# Designing a minibinder for a Rosaceae non-specific lipid-transfer protein

Target sequence: MARFEVSARGFAFTVLLVSMVVTTPYATNATITCGEVTALLTPCIPFGVLGGIVPPDCCAGIKGLNAAQNTTEDRRIACTCIQEGAARIPLIDYDRINTLGDLCGSPCPYKVYPSTDCSQVS

Starting binder: SEEEDEAEIRQLQQQIFILIKYFIAFLEEFAEAYKEAKAKAEAGGDEEEVEEELEELKEILREGVRQFNYFLNKLLSRLKEVEERRERRRNQ

Computed backbone of the complex, before any changes:
């Protein structure tokens, strides 16, 4: 029997009971934030980890992200947010997540791998 | 007041950070269980029982992602409201 079987329900309760330690500065003007990138792309995590069908909400997030990247600075920030976020997801498949732009009909102008230098994205 | 708005913004940012921290821990627990189930499949275990275990784990991941996304969006929406209130106050 798997010890993991109650973790999803315990996750929701645990989150409600915990307090935060660190603040991050979020720029709310014309600049995209990692909070926004995370919210748009979290529906993609099951595809990135498991493969299979791309959830509709994932494609909506990809389209929203690409529409929000209006400047070179936006693209560099988004690249960094994705790179840092993906590095924390166990079992993530970088080749698979880099196909999402094409699969969702919203091509992304850059690829994100652990080796990507996001400061060079244009 | 502007001080109250800034304090609420910091609290919300802190809550978002800890939500992400717990989600990463959830993903790590999932990854361990998933790797163990895959290893049973490769070792020639009961194919039907192992496949059921894998499908249960996949659904746990999907549900955890849905719950995380739900709470993250609620916190981000509140953060945006408070930031807009602060901006209106600064423009008066």
């Amino acid at each position: 029997m798997a010890r993991f079987e109650v973790s999803a329900r315990g996750f929701a309760f645990t989150v409600l009971l915990v307090s935060m330690v660190v603040t991050t500065p979020y720029a709310t003007n014309a600049t995209i934030t990692c909070g926004e990138v995370t919210a748009l792309l979290t529906p993609c995590i099951p595809f990135g980890v498991l493969g299979g069908i791309v959830p509709p909400d994932c494609c909506a997030g990809i389209k929203g992200l690409n529409a929000a990247q209006n400047t070179t600075e936006d693209r560099r920030i988004a690249c960094t947010c994705i790179q840092e976020g993906a590095a924390r997801i166990p079992l993530i498949d970088y080749d698979r997540i880099n196909t999402l732009g094409d699969l969702c009909g919203s091509p992304c102008p850059y690829k994100v791998y652990p080796s990507t230098d996001c400061s060079q994205v244009s | 007041s502007e001080e109250e708005d800034e304090a609420e913004i910091r609290q919300l940012q802190q809550q978002i950070f800890i939500l992400i921290k717990y989600f990463i821990a959830f993903l790590e627990e999932f990854a361990e269980a998933y790797k163990e189930a895959k290893a049973k499949a490769e070792a020639g275990g009961d194919e039907e029982e192992v496949e059921e275990e894998l499908e249960e784990l996949k659904e746990i991941l999907r549900e955890g992602v849905r719950q995380f996304n739900y709470f993250l969006n609620k916190l981000l929406s509140r953060l945006k409201e408070v930031e807009e209130r602060r901006e209106r106050r600064r423009n008066q």

All structures and binding changes described here are computational predictions, not experimental observations.

## Mutant 1: I16L and R62L

Problem: Binder I16, in helix 1, grazes target Y26, while R62, in helix 2, rests against target P46. Rate I16L with R62L as a modification to predicted binding.

Solution: Very harmful, most likely. The model cannot place the binder reliably, and either mutation could be responsible. The starting binder remains the working design.

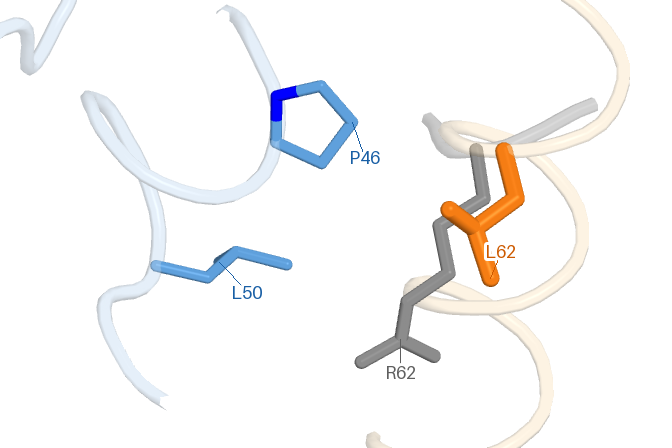
R62L near target P46 and L50, with the old side chain gray, the new one orange and target residues blue. In every panel, a dashed line is a polar contact in that particular model; the discussion ignores those that don't recur across predictions.

## Mutant 2: F30M

Problem: Binder F30, in helix 1, lightly brushes target V49 and L50. Is predicted binding preserved, improved, or reduced following F30M?

Solution: Greatly reduced, with no dependable binding arrangement. Such light contacts hardly explain the loss, though the rigid ring may support nearby packing in a way flexible methionine cannot.

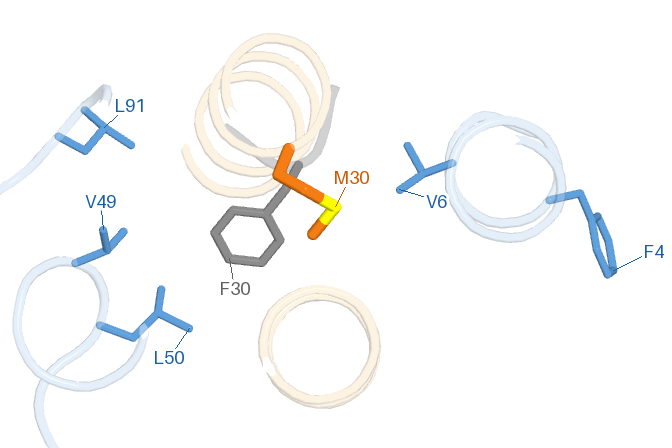
F30M with target F4, V6, V49, L50 and L91.

## Mutant 3: Q15K, I60V and L76I

Problem: Binder Q15 and I60 have no lasting target contacts, while L76, in helix 2, lies against target G35. What do Q15K, I60V and L76I do to the predicted strength of the complex?

Solution: They weaken it. K15 makes no stable contact, V60 grazes target V6, and I76 only brushes target G35 and A39. Isoleucine may cover this shallow surface less well, but the individual effects cannot be separated.

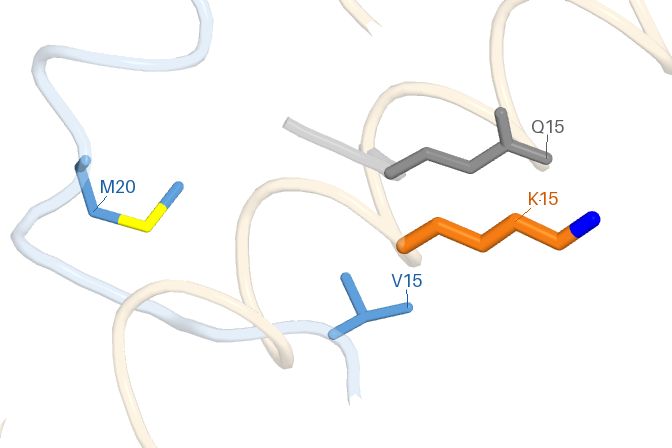
Q15K with target V15 and M20.

## Mutant 4: K58Y

Problem: Binder K58, in helix 2, leans on target L50. Rate K58Y as a change to modelled binding.

Solution: Very harmful, most likely. No reliable complex emerges. Lysine can lay its carbon chain along a leucine while keeping its charge in water, and a stiff ring may not fit the same space.

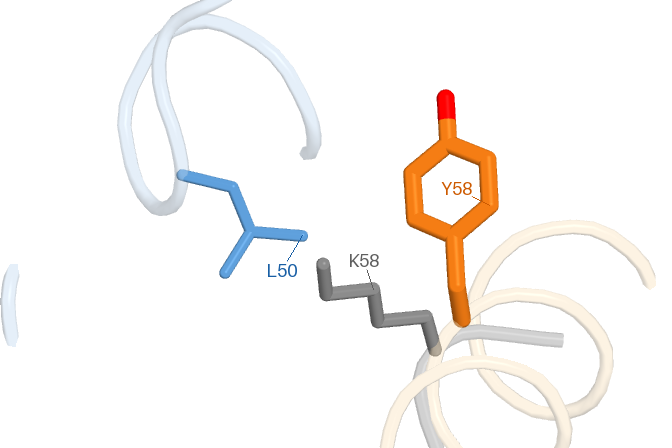
K58Y beside target L50.

## Mutant 5: F30L

Problem: Binder F30 sits at the edge of target V49 and L50. Does F30L preserve, improve, or reduce predicted binding?

Solution: It sharply reduces it, leaving the binder's placement uncertain. Since methionine also fares badly, hydrophobicity alone seems insufficient here, and the size or flatness of phenylalanine may matter.

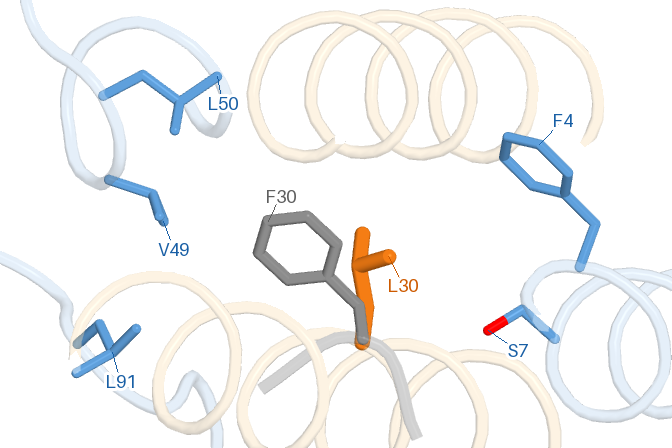
F30L with target F4, S7, V49, L50 and L91.

## Mutant 6: L76S

Problem: Binder L76 covers target G35. What does L76S do to the computed strength of the complex?

Solution: It weakens it greatly. S76 holds no steady contact, and the binder shifts on the target. Glycine has no side chain to offer, so the binder probably needs leucine's reach, which fits the looser contact of isoleucine too.

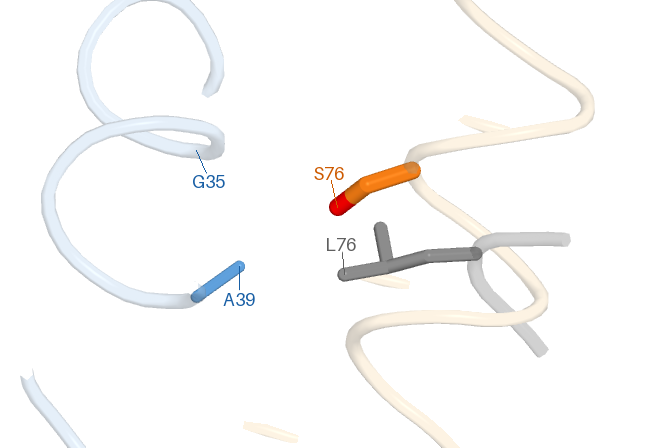
L76S with target G35 and A39.

## Mutant 7: Q15E and E83K

Problem: Binder Q15, in helix 1, has no regular partner, and E83, late in helix 2, meets target T28. Rate Q15E with E83K for their effect on predicted binding.

Solution: Neutral, most likely. The binder shifts, but K83 still meets target T28 and E15 remains unengaged. Charge may matter little at these positions, unless the effects cancel. Neither mutation is kept.

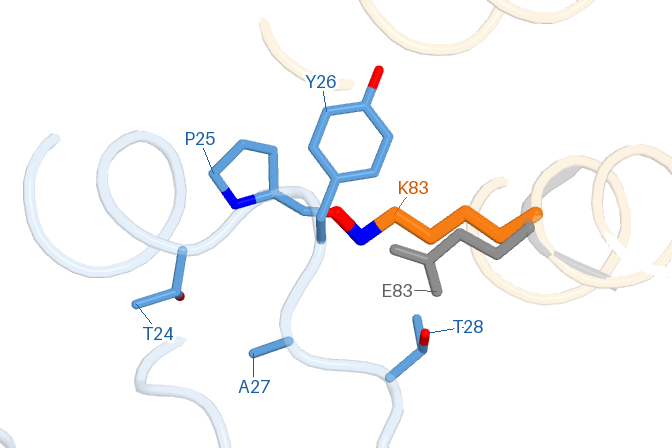
E83K with target T24, P25, Y26, A27 and T28.

## Mutant 8: K35H

Problem: Binder K35, in helix 1, lies along L91 in a target loop. Is modelled binding preserved, improved, or reduced following K35H?

Solution: Greatly reduced, and the model settles on no trustworthy arrangement. As at binder position 58, a ring may be a poor substitute for a long, flexible chain beside a target leucine.

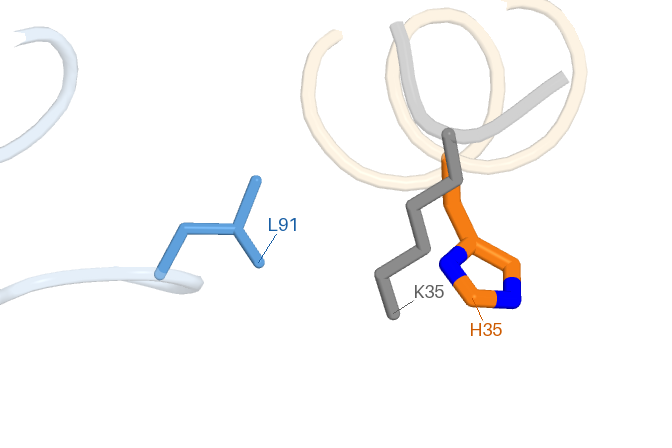
K35H beside target L91.

## Mutant 9: Q67E and K80R

Problem: In helix 2, binder Q67 rests against target F11, while K80 has no persistent contact. What do Q67E and K80R do to the predicted strength of the complex?

Solution: They strengthen it. E67 only grazes target F11 and A12, and R80 stays unengaged, so the contacts do not explain the gain or show which mutation provides it. Both enter the working design.

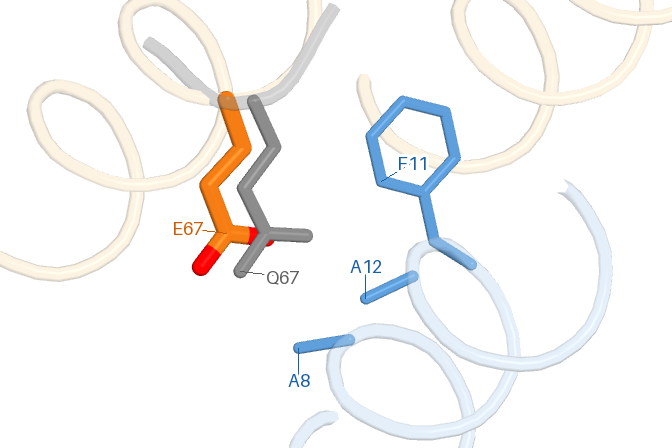
Q67E with target A8, F11 and A12.

## Mutant 10: R62M

Problem: Binder R62 sits against target P46. Rate R62M as a modification to expected binding.

Solution: Very harmful, most likely. M62 still reaches target P46, but binder Y22 loses target T14 and binder F71 loses target V15. Together with the mutant carrying R62L, this suggests that arginine's charge or length helps seat the binder beyond what nonpolar contact provides.

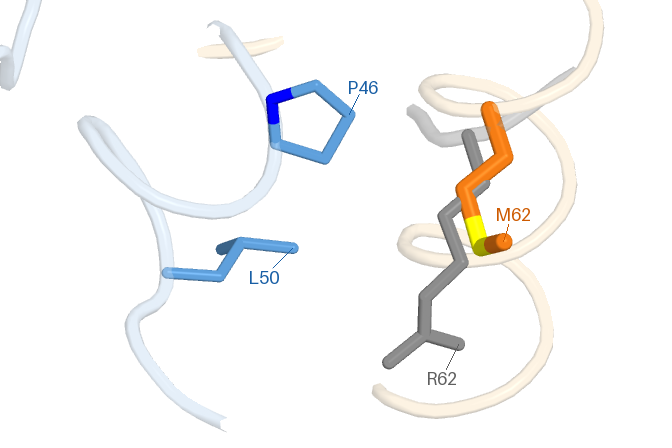
R62M with target P46 and L50.

## Mutant 11: I16E

Problem: In the working design, binder I16 has no steady contact with the target. Is predicted binding preserved, improved, or reduced following I16E?

Solution: Greatly improved. E16 brushes target G35, and neighboring binder Q15 now rests against target V18. These modest contacts explain little, but replacing a poorly buried hydrophobic group with a charged one may favor this arrangement. I16E joins the working design.

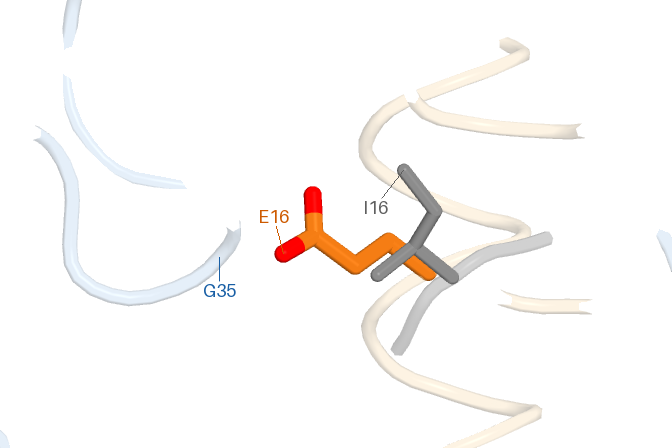
I16E near target G35.

## Mutant 12: E29D

Problem: Binder E29, in helix 1, skims target F4 and S7. What does E29D do to the modelled strength of the complex?

Solution: Nothing notable. The shorter aspartate loses those contacts, the binder shifts, and binder Q15 leaves target V18. These contacts apparently contribute little. The working design keeps E29.

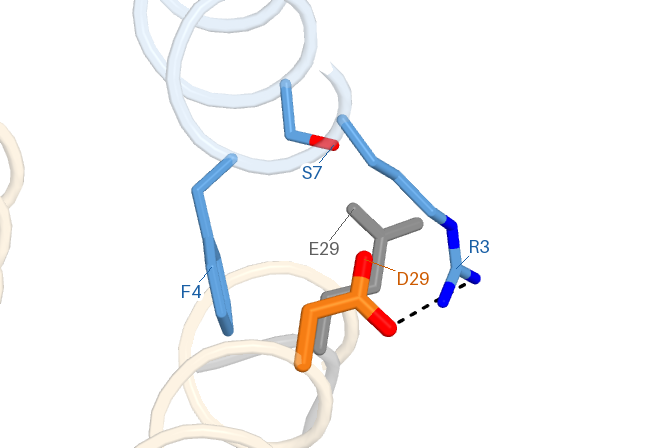
E29D with target R3, F4 and S7.

## Mutant 13: F17Y and E67M

Problem: Binder F17 has no stable target partner, while E67 now lies against target F11. Rate F17Y with E67M as a change to predicted binding.

Solution: Neutral, most likely. Neither new side chain holds a target contact, and binder Q15 loses target V18. Unless F17Y compensates, position 67 seems to need neither its charge nor its contact. Neither mutation is kept.

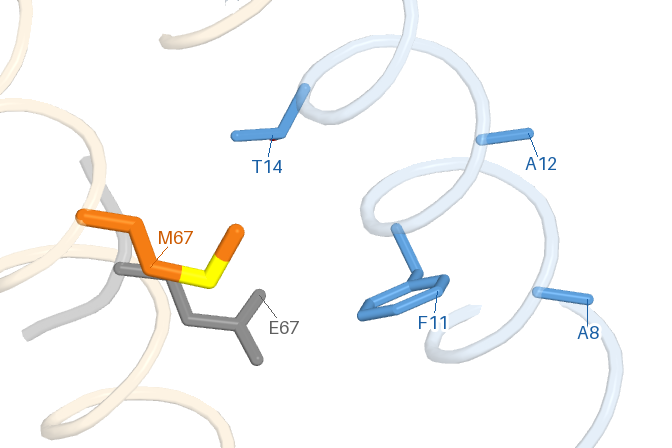
E67M with target A8, F11, A12 and T14.

## Mutant 14: A31I and N73V

Problem: Binder A31, in helix 1, nestles against target P90 and L91, and N73, in helix 2, grazes target A39. Do A31I and N73V preserve, improve, or reduce computed binding?

Solution: They reduce it sharply, although both positions retain their partners. Isoleucine may crowd the target loop, and both new residues favor helices less than alanine does. Neither mutation can be blamed alone.

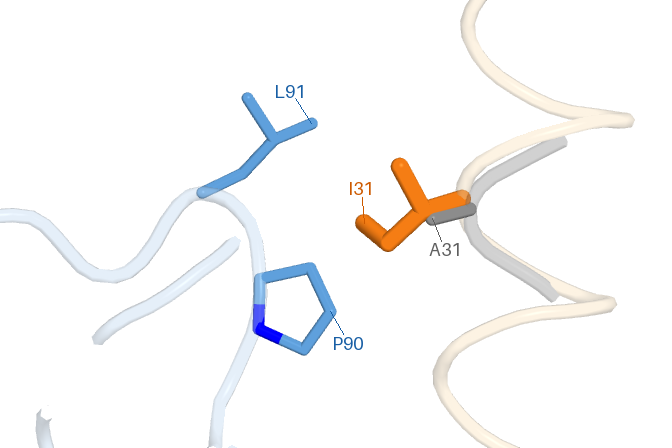
A31I against target P90 and L91.

## Mutant 15: L61I, V65I and E83I

Problem: Along helix 2, binder L61 contacts target V49 and L50, V65 contacts target T42, I45 and P46, and E83 now contacts target Y26. What do L61I, V65I and E83I do to the predicted strength of the complex?

Solution: They weaken it greatly, and no credible placement remains. Altered branching at 61 or added bulk at 65 could spoil a close fit, though E83I may also contribute.

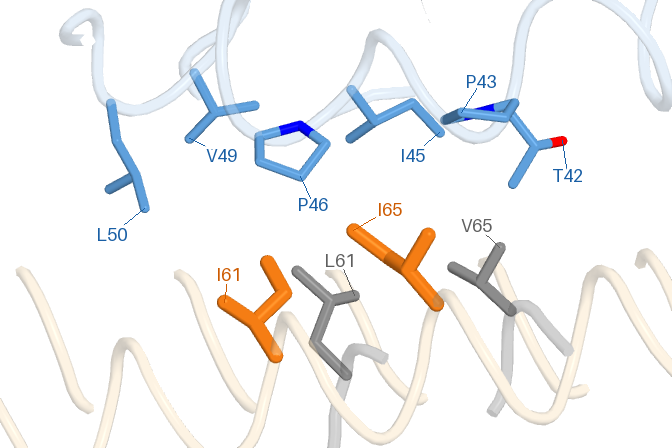
V65I and L61I with target T42, P43, I45, P46, V49 and L50.

## Mutant 16: F23Y

Problem: Binder F23, in helix 1, presses against target F11 and I45. Rate F23Y as a modification to modelled binding.

Solution: Harmful, most likely. Y23 keeps both partners, while binder Q15 loses target V18. The added hydroxyl probably sits poorly among nonpolar groups, where shedding its water brings little in return. F23 stays.

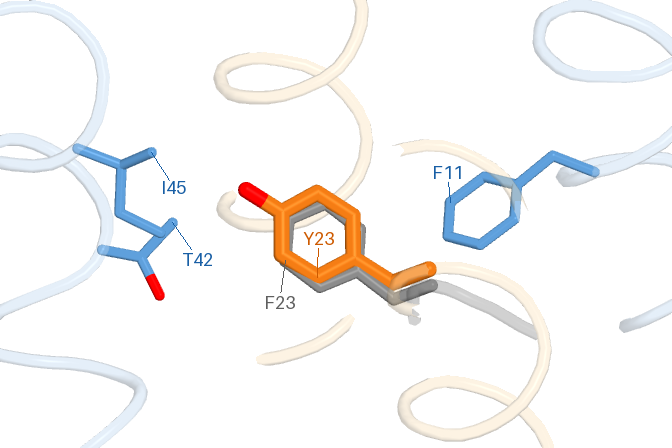
F23Y with target F11, T42 and I45.

## Mutant 17: K21D, K40R and N69H

Problem: Binder K21 and K40, in helix 1, have no lasting target contacts, while N69, in helix 2, lies against target T42 and P43. Is predicted binding preserved, improved, or reduced following K21D, K40R and N69H?

Solution: Improved. D21 forms a salt bridge with target R88. H69 keeps the old partners and adds a hydrogen bond to the backbone of target A39. R40 remains unengaged, and binder Q15 loses target V18. The new polar interactions plausibly explain the gain, though no mutation is tested alone. All three enter the working design.

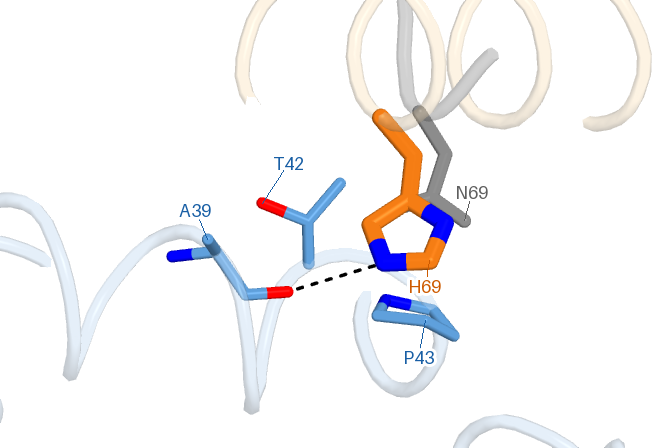
N69H with target A39, T42 and P43.

## The final design

Mutant 17 is the best overall, carrying I16E, K21D, K40R, Q67E, N69H and K80R. Its interface is modelled with confidence, and it is predicted to bind far better than the starting binder.

Final binder: SEEEDEAEIRQLQQQEFILIDYFIAFLEEFAEAYKEAKARAEAGGDEEEVEEELEELKEILREGVREFHYFLNKLLSRLREVEERRERRRNQ

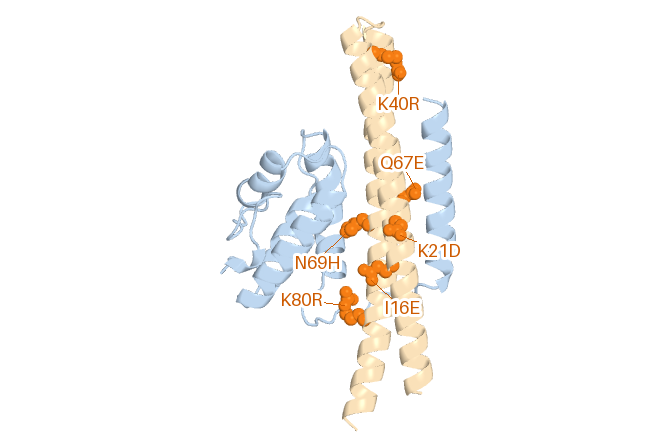
The final complex, with the target pale blue, the binder pale orange and the side chains that differ from the start as orange spheres.

## What this target wants from a binder

The predictions favor a largely nonpolar face across both binder helices. In helix 1, aromatic Y22, F23 and F26 gather around target F11, while L27, small A31 and Y34 meet the target loop from I89 to L91. In helix 2, L61, V65, F68, L72 and L76 follow the target's helical surface from L50 back to G35, and L57 and I60 meet target F4.

Around this face, the predictions favor long, charged side chains: binder K35, K58 and R62 beside target L91, L50 and P46, respectively. Glutamate at binder position 16 gives the clearest individual gain. An acid at 21 facing target R88 and a histidine at 69 reaching the target A39 backbone are favored as part of a group.

The predictions argue against rings at binder positions 35 and 58, nonpolar replacements for R62, a hydroxyl on F23, shortening L76, and methionine or leucine in place of F30. Extra bulk at 31 and isoleucine at 61 or 65 are also suspect, although that evidence comes only from combined mutations.